The nanobody in this study covered one side of a helix, and the loops beside it, on a protein phosphatase 2C domain-containing protein from Macrococcus. Along this surface, hydrophobic side chains lay among acidic ones, with a histidine nearby. All structures and binding outcomes described here were computed, and none was measured.

Target sequence: MITSVLAQGVGIMNEDAVVMNEAANIYGVIDGVTSLKGILIDNITPGKRAADAVKASFEQVDNSITLNNATELANASIQTEMEALNIAINHPKDRFQCCHAVVKLHDNIADYTSSADCVIYTITKDNKVNQIVPDYSKKNESDRVRYWQDKYPGVYESDILPEEMIEAIDNAKSTANIPGGYSVMNGDVNFNQSYNRGQFDITNLSHILMTTDGFFDIERLGFEKFVQKFIHDGLDAMLDYMITKELEDIEKIHYPRVKLHDDKAAVLITF

Starting nanobody sequence: QVQLQESGGGLVQAGGSLRLSCAASGNIFYTDFIGWYRQAPGKEREFVAAIDSGDRTYYADSVKGRFTISRDNAKNTVYLQMNSLKPEDTAVYYCASLQLGYWGQGTQVTVSS

Here is the predicted structure of the unmutated complex.
Amino acid sequence: MITSVLAQGVGIMNEDAVVMNEAANIYGVIDGVTSLKGILIDNITPGKRAADAVKASFEQVDNSITLNNATELANASIQTEMEALNIAINHPKDRFQCCHAVVKLHDNIADYTSSADCVIYTITKDNKVNQIVPDYSKKNESDRVRYWQDKYPGVYESDILPEEMIEAIDNAKSTANIPGGYSVMNGDVNFNQSYNRGQFDITNLSHILMTTDGFFDIERLGFEKFVQKFIHDGLDAMLDYMITKELEDIEKIHYPRVKLHDDKAAVLITF
Amino acid sequence: QVQLQESGGGLVQAGGSLRLSCAASGNIFYTDFIGWYRQAPGKEREFVAAIDSGDRTYYADSVKGRFTISRDNAKNTVYLQMNSLKPEDTAVYYCASLQLGYWGQGTQVTVSS
Repeated sequence: MITSVLAQGVGIMNEDAVVMNEAANIYGVIDGVTSLKGILIDNITPGKRAADAVKASFEQVDNSITLNNATELANASIQTEMEALNIAINHPKDRFQCCHAVVKLHDNIADYTSSADCVIYTITKDNKVNQIVPDYSKKNESDRVRYWQDKYPGVYESDILPEEMIEAIDNAKSTANIPGGYSVMNGDVNFNQSYNRGQFDITNLSHILMTTDGFFDIERLGFEKFVQKFIHDGLDAMLDYMITKELEDIEKIHYPRVKLHDDKAAVLITF
Repeated sequence: QVQLQESGGGLVQAGGSLRLSCAASGNIFYTDFIGWYRQAPGKEREFVAAIDSGDRTYYADSVKGRFTISRDNAKNTVYLQMNSLKPEDTAVYYCASLQLGYWGQGTQVTVSS
């Protein structure tokens, strides 16, 4: 049984997406990268364009493709989108970008690929949680928000960013898909060498959970208890829980973060 | 500039009911979360209830089953129906436009034992 949730945060459109390809047994989540500049191309954000292109690519393939090849085709579809729109690329940040976490099920094995902030958990029949991909994304965001707010009070309420902050963002984004950097689907062939990939046995699993970073351990329960709550409560109840806890932290003091509500996507596979 | 106006506060005996209203000076309730928060003397402001643009509702545990948030789009107004009131519900209640960051001036609710 496969369930999913998808919810828009405070932005103008939902840049998260879910992949549901029953014919190829490919399932997962996509997280479109939000631009701080608020740029729209034909009334659609770059992050949504990347997420939609990648979703469409994963959902068009049949069962004969390997997940690695499907992932690399999905990345190439972003390049095709940018070329069709005549996007000028002078810096990696100019590219449309998204992150992903997907699995392909076959026999007693799940193949997986992932990038950046999207996460994969497995849950055994005796309720043991394993991280296939580490989840540091929201803590890292919280640390960055604290650092910049301390240095430039009010910066996240301003349309104009300090030059130092712009340079820091540009420097971080210049490491996309290079050794020592981070992996991101952005249409660049360098992605094909940088994404996480592997496989795991599903025989002893009760669930696979894939989430975007809109689902995070806001109460600091610990990742095992947080993921077990997904399984016990189900995806709809977890969505309500997350939004309620975010509303209880409206000033973003308890858990410093950029947005009150980020876009949220999750896919839960139950065996 | 959007202005939020709360009304409906007052004095009520424990077990009683009140209905708070939050009227907005603009058509923002279609596109934003509207929330009720409360603050008792000497305490931090706390979440009570919210309603999103799709009419999905959210409640603090302390008020679930007793309070109901609703929206009337024709009147551009959000309501908080408060039933089975307790002395610990005594507070100033604030309406907020969560995405836009606007807050009303608040309305006093006092629940006598």

Residues are numbered sequentially along each chain, without an antibody numbering scheme. In the starting model, the binder's CDR2 residues Ala50, Arg56 and Tyr58 and framework residue Phe47 lay along the target helix, which included Asp240, Ile243 and Leu247. The binder's Tyr37, Leu98 and Trp103 gathered around target Ile250, and its Arg45 paired with target Glu251. Each candidate carried replacements in the binder and was compared with the baseline, the best design up to that point.

The first candidate, p.Phe33Glu in CDR1, was a far better predicted binder. Phenylalanine had rested against the target's Ile243 and His261, whereas glutamate gave up the Ile243 contact and formed a hydrogen bond to His261. A carboxylate is a good partner for a histidine ring, and this directed polar interaction was probably worth more than the aromatic packing. The candidate became the baseline.

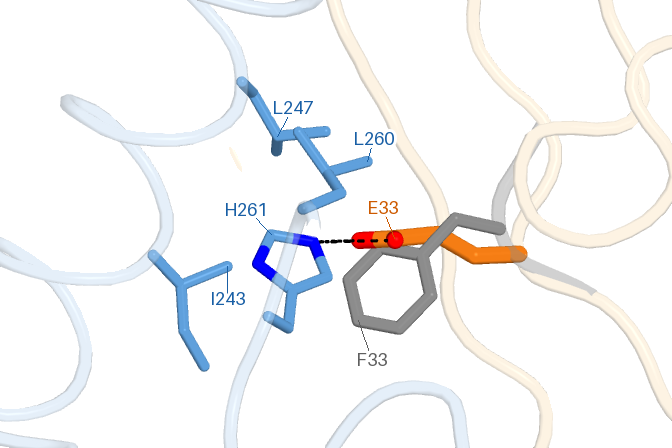
The p.Phe33Glu site with target Ile243, Leu247, Leu260 and His261, showing the old side chain in gray, the new one in orange and target residues in blue. Each close-up shows one of several predicted models, with close polar atoms joined by dashes; the text follows the consensus of the predictions, so the two can differ.

With p.Ile28Ser + p.Gln99Asn, the modelled interaction got stronger. Position 28 in CDR1 had no lasting contact with the target as either residue. In CDR3, the shorter Asn99 lay against target Val10, as glutamine had. The contacts therefore did not explain the gain, and neither replacement could be credited alone. Both were carried forward.

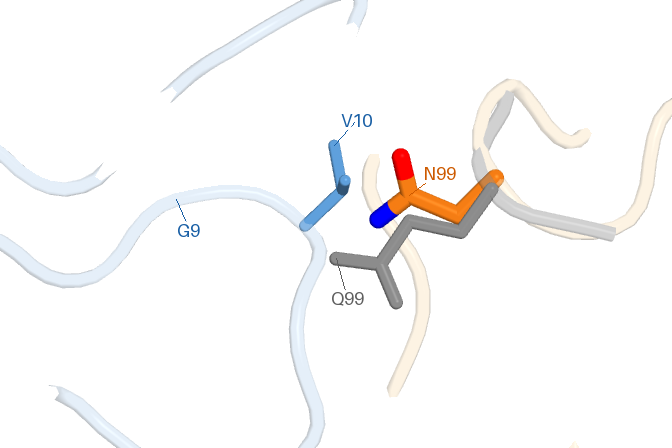
The p.Gln99Asn site beside target Gly9 and Val10.

The pair p.Glu33Gly + p.Asn99Tyr ranked far worse. Glycine, having no side chain, lost the hydrogen bond to target His261. Tyr99 still met target Val10, and the binder's Leu98 gained a contact with target Leu247. The missing hydrogen bond was a plausible cause, although this candidate could not separate the two replacements. The baseline was retained.

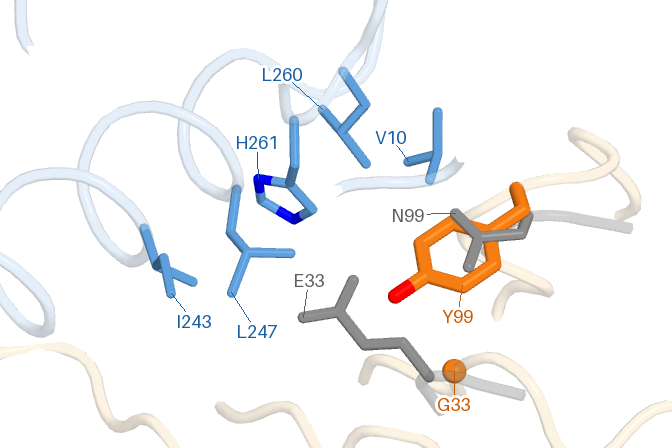
The p.Glu33Gly + p.Asn99Tyr sites with target Val10, Ile243, Leu247, Leu260 and His261.

Next came p.Tyr30Ser + p.Gly101Asn, which was predicted to be beneficial. Neither position 30 in CDR1 nor position 101 in CDR3 made steady contact with the target, before or after. An indirect effect on loop shape was possible, but the contacts offered no explanation. Both replacements joined Ser28, Glu33 and Asn99 in the baseline.

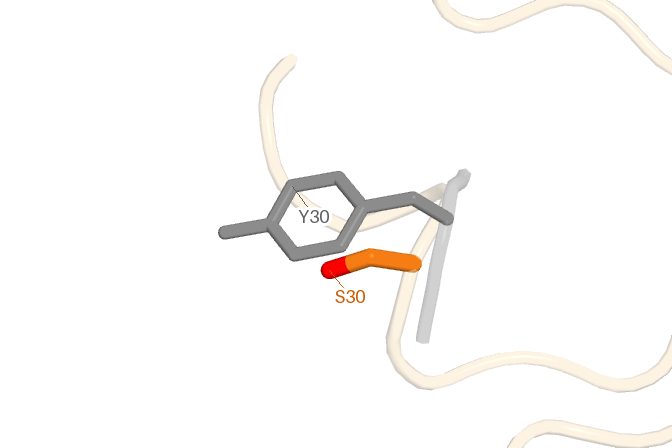
The p.Tyr30Ser site, with no target residue close enough to be drawn.

The candidate p.Glu33His + p.Asn99Ile was a much poorer predicted binder and was set aside. His33 only grazed the target's Gln8, Gly9 and His261, and the hydrogen bond was gone. Ile99 kept the contact with target Val10, while the binder's Leu98 picked up target Leu260. Histidine can form hydrogen bonds, but it lacks glutamate's negative charge and flexibility, so polarity alone may not have been enough at position 33.

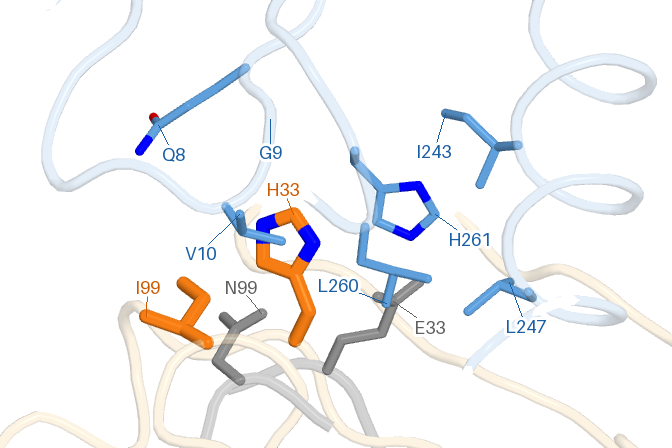
The p.Glu33His + p.Asn99Ile sites with target Gln8, Gly9, Val10, Ile243, Leu247, Leu260 and His261.

In CDR2, p.Arg56Pro + p.Tyr58Phe made the modelled interaction much weaker. Arg56 had formed a salt bridge with target Asp240 and lain against Leu239, and proline did neither. Phe58 preserved the packing on target Ile243 and Leu247 and also touched Asp240. Elsewhere, the binder's Trp103 lost its contact with target Ile250. Removing the salt bridge seemed the likeliest cost, though proline's backbone constraint or the missing tyrosine hydroxyl could have contributed. Neither replacement was kept.

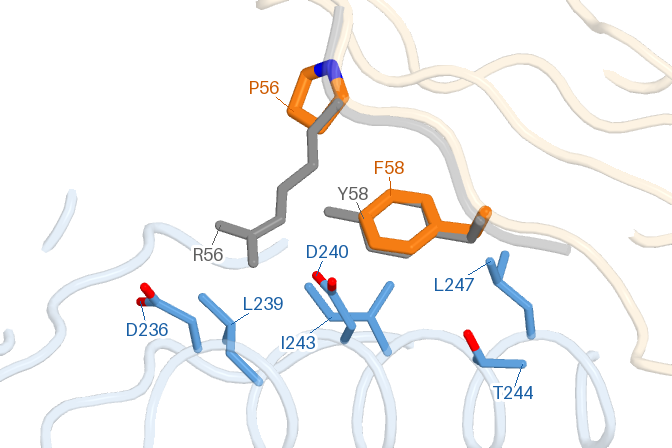
The p.Arg56Pro + p.Tyr58Phe sites with target Asp236, Leu239, Asp240, Ile243, Thr244 and Leu247.

The combination p.Ala50Asp + p.Leu98Phe was predicted to be strongly deleterious and was dropped. In the baseline, Ala50 in CDR2 sat against target Leu247, and Leu98 in CDR3 against target Ile250. The candidate could not be placed reliably on the target, so its new contacts were unknown. Burying a charge against leucine is generally costly, and a phenyl ring might have crowded Ile250. Either could have been responsible.

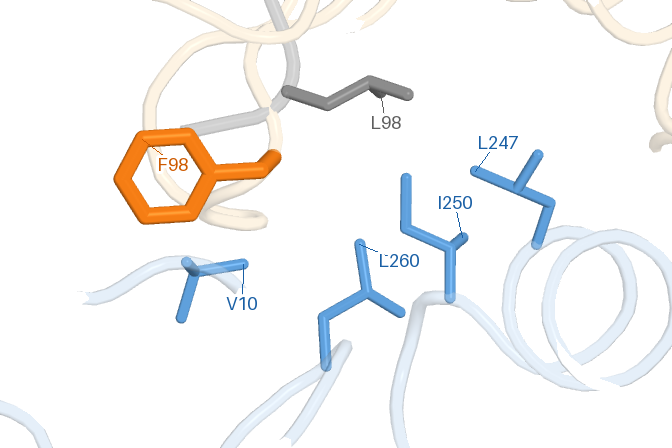
The p.Leu98Phe site with target Val10, Leu247, Ile250 and Leu260.

On its own, p.Glu33Gly ranked far below the baseline. The hydrogen bond to target His261 again disappeared, and the binder's Leu98 again gained target Leu247. This candidate isolated position 33: removing glutamate was enough for a large predicted loss, without any help from Tyr99, and the extra leucine contact did not make up for it. Glu33 stayed.

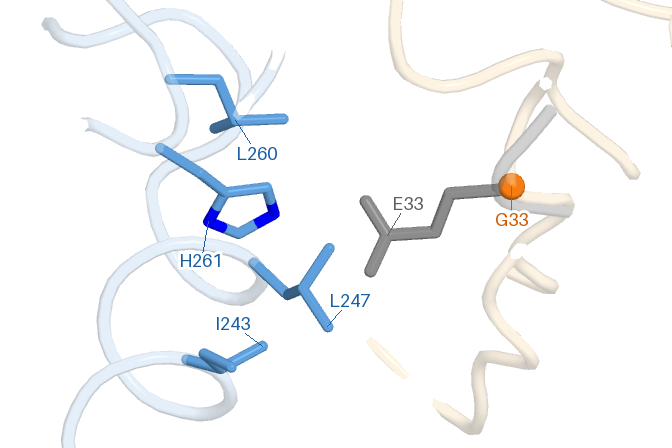
The p.Glu33Gly site with target Ile243, Leu247, Leu260 and His261.

The single replacement p.Tyr58Arg gave a poorer predicted binder. Arginine maintained contact with the target's Ile243 and Leu247 and added a salt bridge to Asp240. That aspartate already had a partner in the binder's Arg56, so a second positive charge may have added little, while a flexible chain probably covered the hydrophobic pair less well than a ring. The baseline kept its tyrosine.

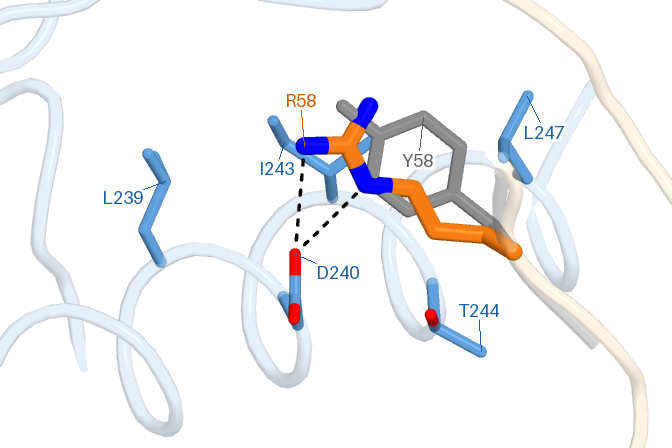
The p.Tyr58Arg site with target Leu239, Asp240, Ile243, Thr244 and Leu247.

One residue along, p.Tyr59Gly was predicted to be neutral. Tyrosine and glycine alike only brushed target Thr244, which suggested that this side chain contributed little to the interface. With nothing gained, the baseline was unchanged.

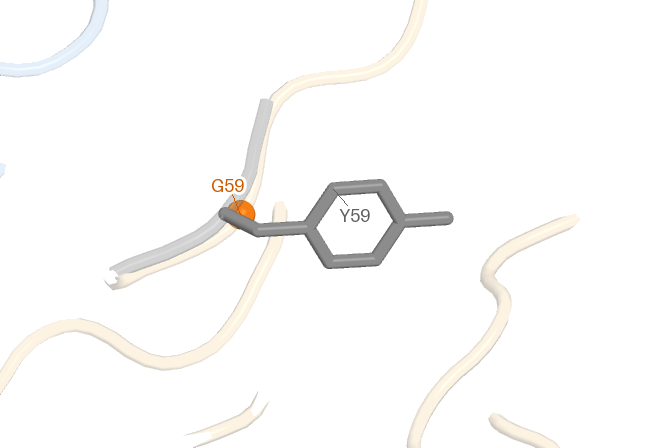
The p.Tyr59Gly site, with no target residue near enough to appear.

For p.Tyr58Thr + p.Asn99Val, the modelled interaction got far weaker. Thr58 touched the target's Ile243, Thr244 and Leu247, but a small branched side chain offers much less surface than an aromatic ring. Val99 kept only a marginal contact with target Val10, and the binder's Leu98 gained target Leu260. Poorer packing at either replaced position could have caused the loss, and neither change was adopted.

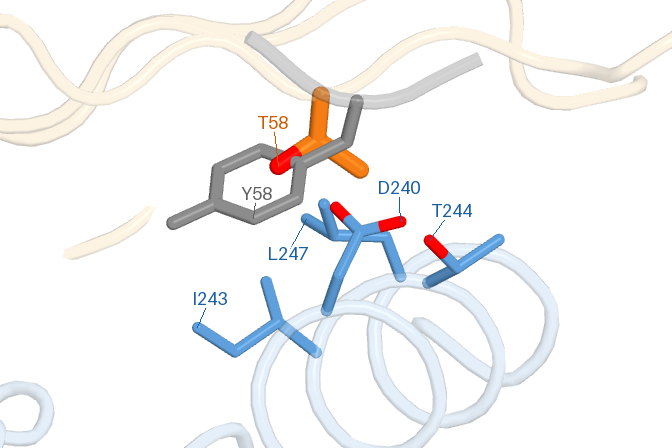
The p.Tyr58Thr site with target Asp240, Ile243, Thr244 and Leu247.

A much poorer predicted binder resulted from p.Glu33Leu + p.Tyr59Ile. Leucine is close to glutamate in size but its side chain cannot form hydrogen bonds, and it only skimmed the target's Leu247 and His261. The binder's Ala50 also lost its contact with Leu247. Ile59 remained at the fringe of target Thr244. Since position 59 had tolerated glycine, Leu33 was the likelier cause. The baseline stood.

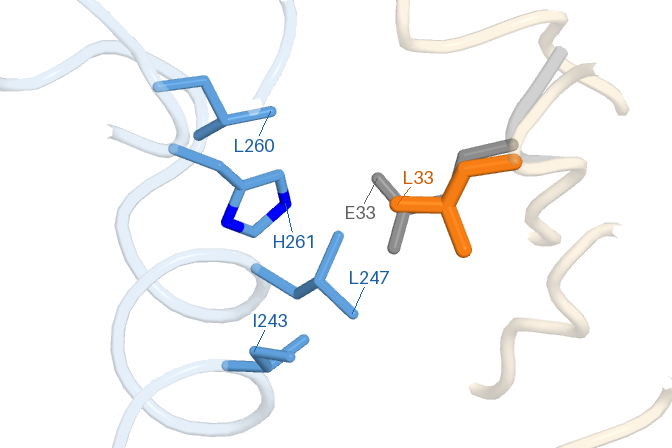
The p.Glu33Leu site with target Ile243, Leu247, Leu260 and His261.

Taken alone, p.Tyr58Gly was predicted to be strongly deleterious and was not kept. The ring that had covered target Ile243 and Leu247 was gone, and the model no longer settled on a dependable binding arrangement. Together with the milder loss for arginine, this suggested that position 58 needed bulk against the helix, although glycine might also have loosened the backbone.

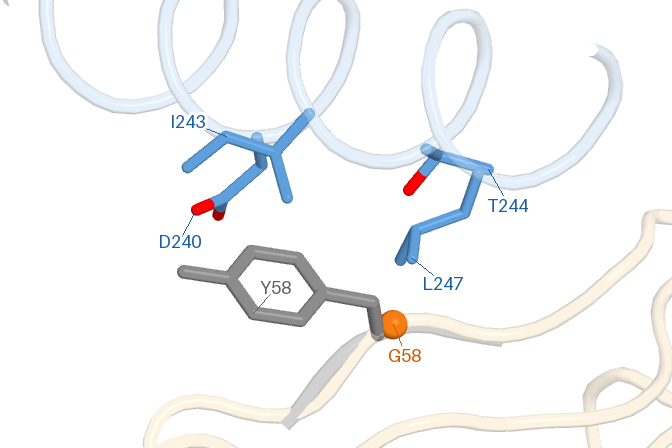
The p.Tyr58Gly site with target Asp240, Ile243, Thr244 and Leu247.

The candidate p.Glu33Leu + p.Leu100His ranked far worse. Leu33 once more traded the hydrogen bond for faint contact with target Leu247 and His261, while position 100 in CDR3 had no steady partner as either residue. Leucine at position 33 was never tested alone, but a large loss with two different companions pointed toward it. The baseline again stood.

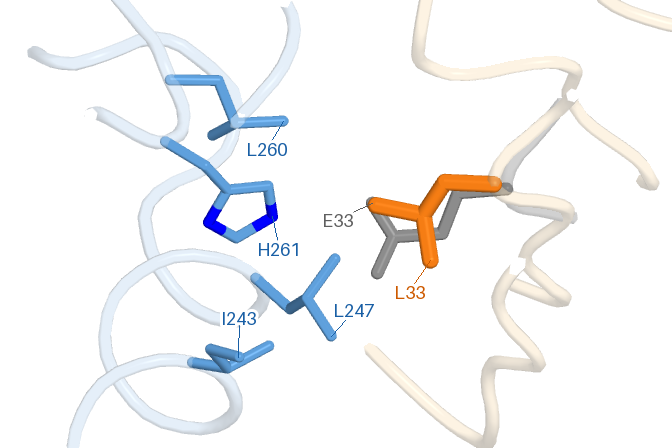
The p.Glu33Leu site of this candidate, with target Ile243, Leu247, Leu260 and His261.

The best design overall was therefore p.Ile28Ser + p.Tyr30Ser + p.Phe33Glu + p.Gln99Asn + p.Gly101Asn. It was a far better predicted binder than the starting nanobody, and its interface was modelled with confidence.

Final nanobody sequence: QVQLQESGGGLVQAGGSLRLSCAASGNSFSTDEIGWYRQAPGKEREFVAAIDSGDRTYYADSVKGRFTISRDNAKNTVYLQMNSLKPEDTAVYYCASLNLNYWGQGTQVTVSS

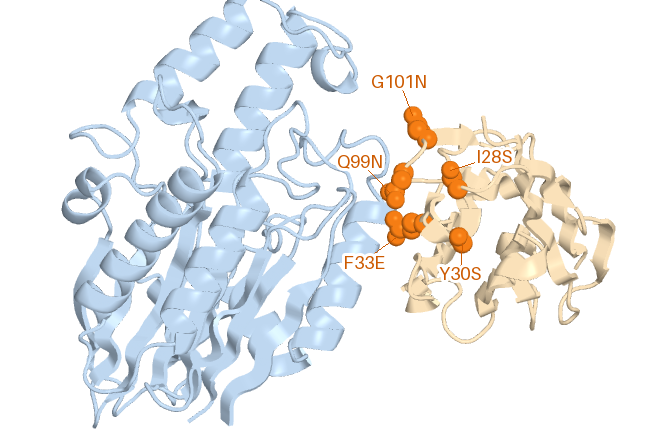
The whole final complex, with the target in pale blue, the binder in pale orange and side chains that differ from the start as orange spheres.

Against this target, the predictions favored hydrophobic packing on the helix, flanked by well-matched polar partners. The clearest preferences were glutamate at binder position 33, facing target His261, and a large side chain at 58, with tyrosine covering target Ile243 and Leu247. Evidence from paired replacements also supported keeping Arg56 for target Asp240, a small nonpolar residue at 50 against Leu247, leucine at 98 against Ile250, and asparagine at 99 beside Val10. The binder's framework residues Tyr37, Arg45, Phe47 and Trp103 were never varied, but they supplied a hydrogen bond to the target's Leu247 backbone, a salt bridge to Glu251, and packing on Leu247, Glu248 and Ile250. The predictions argued against giving up the His261 hydrogen bond or putting glycine or arginine at 58 and, less certainly, against removing the Asp240 salt bridge or placing a charge against Leu247.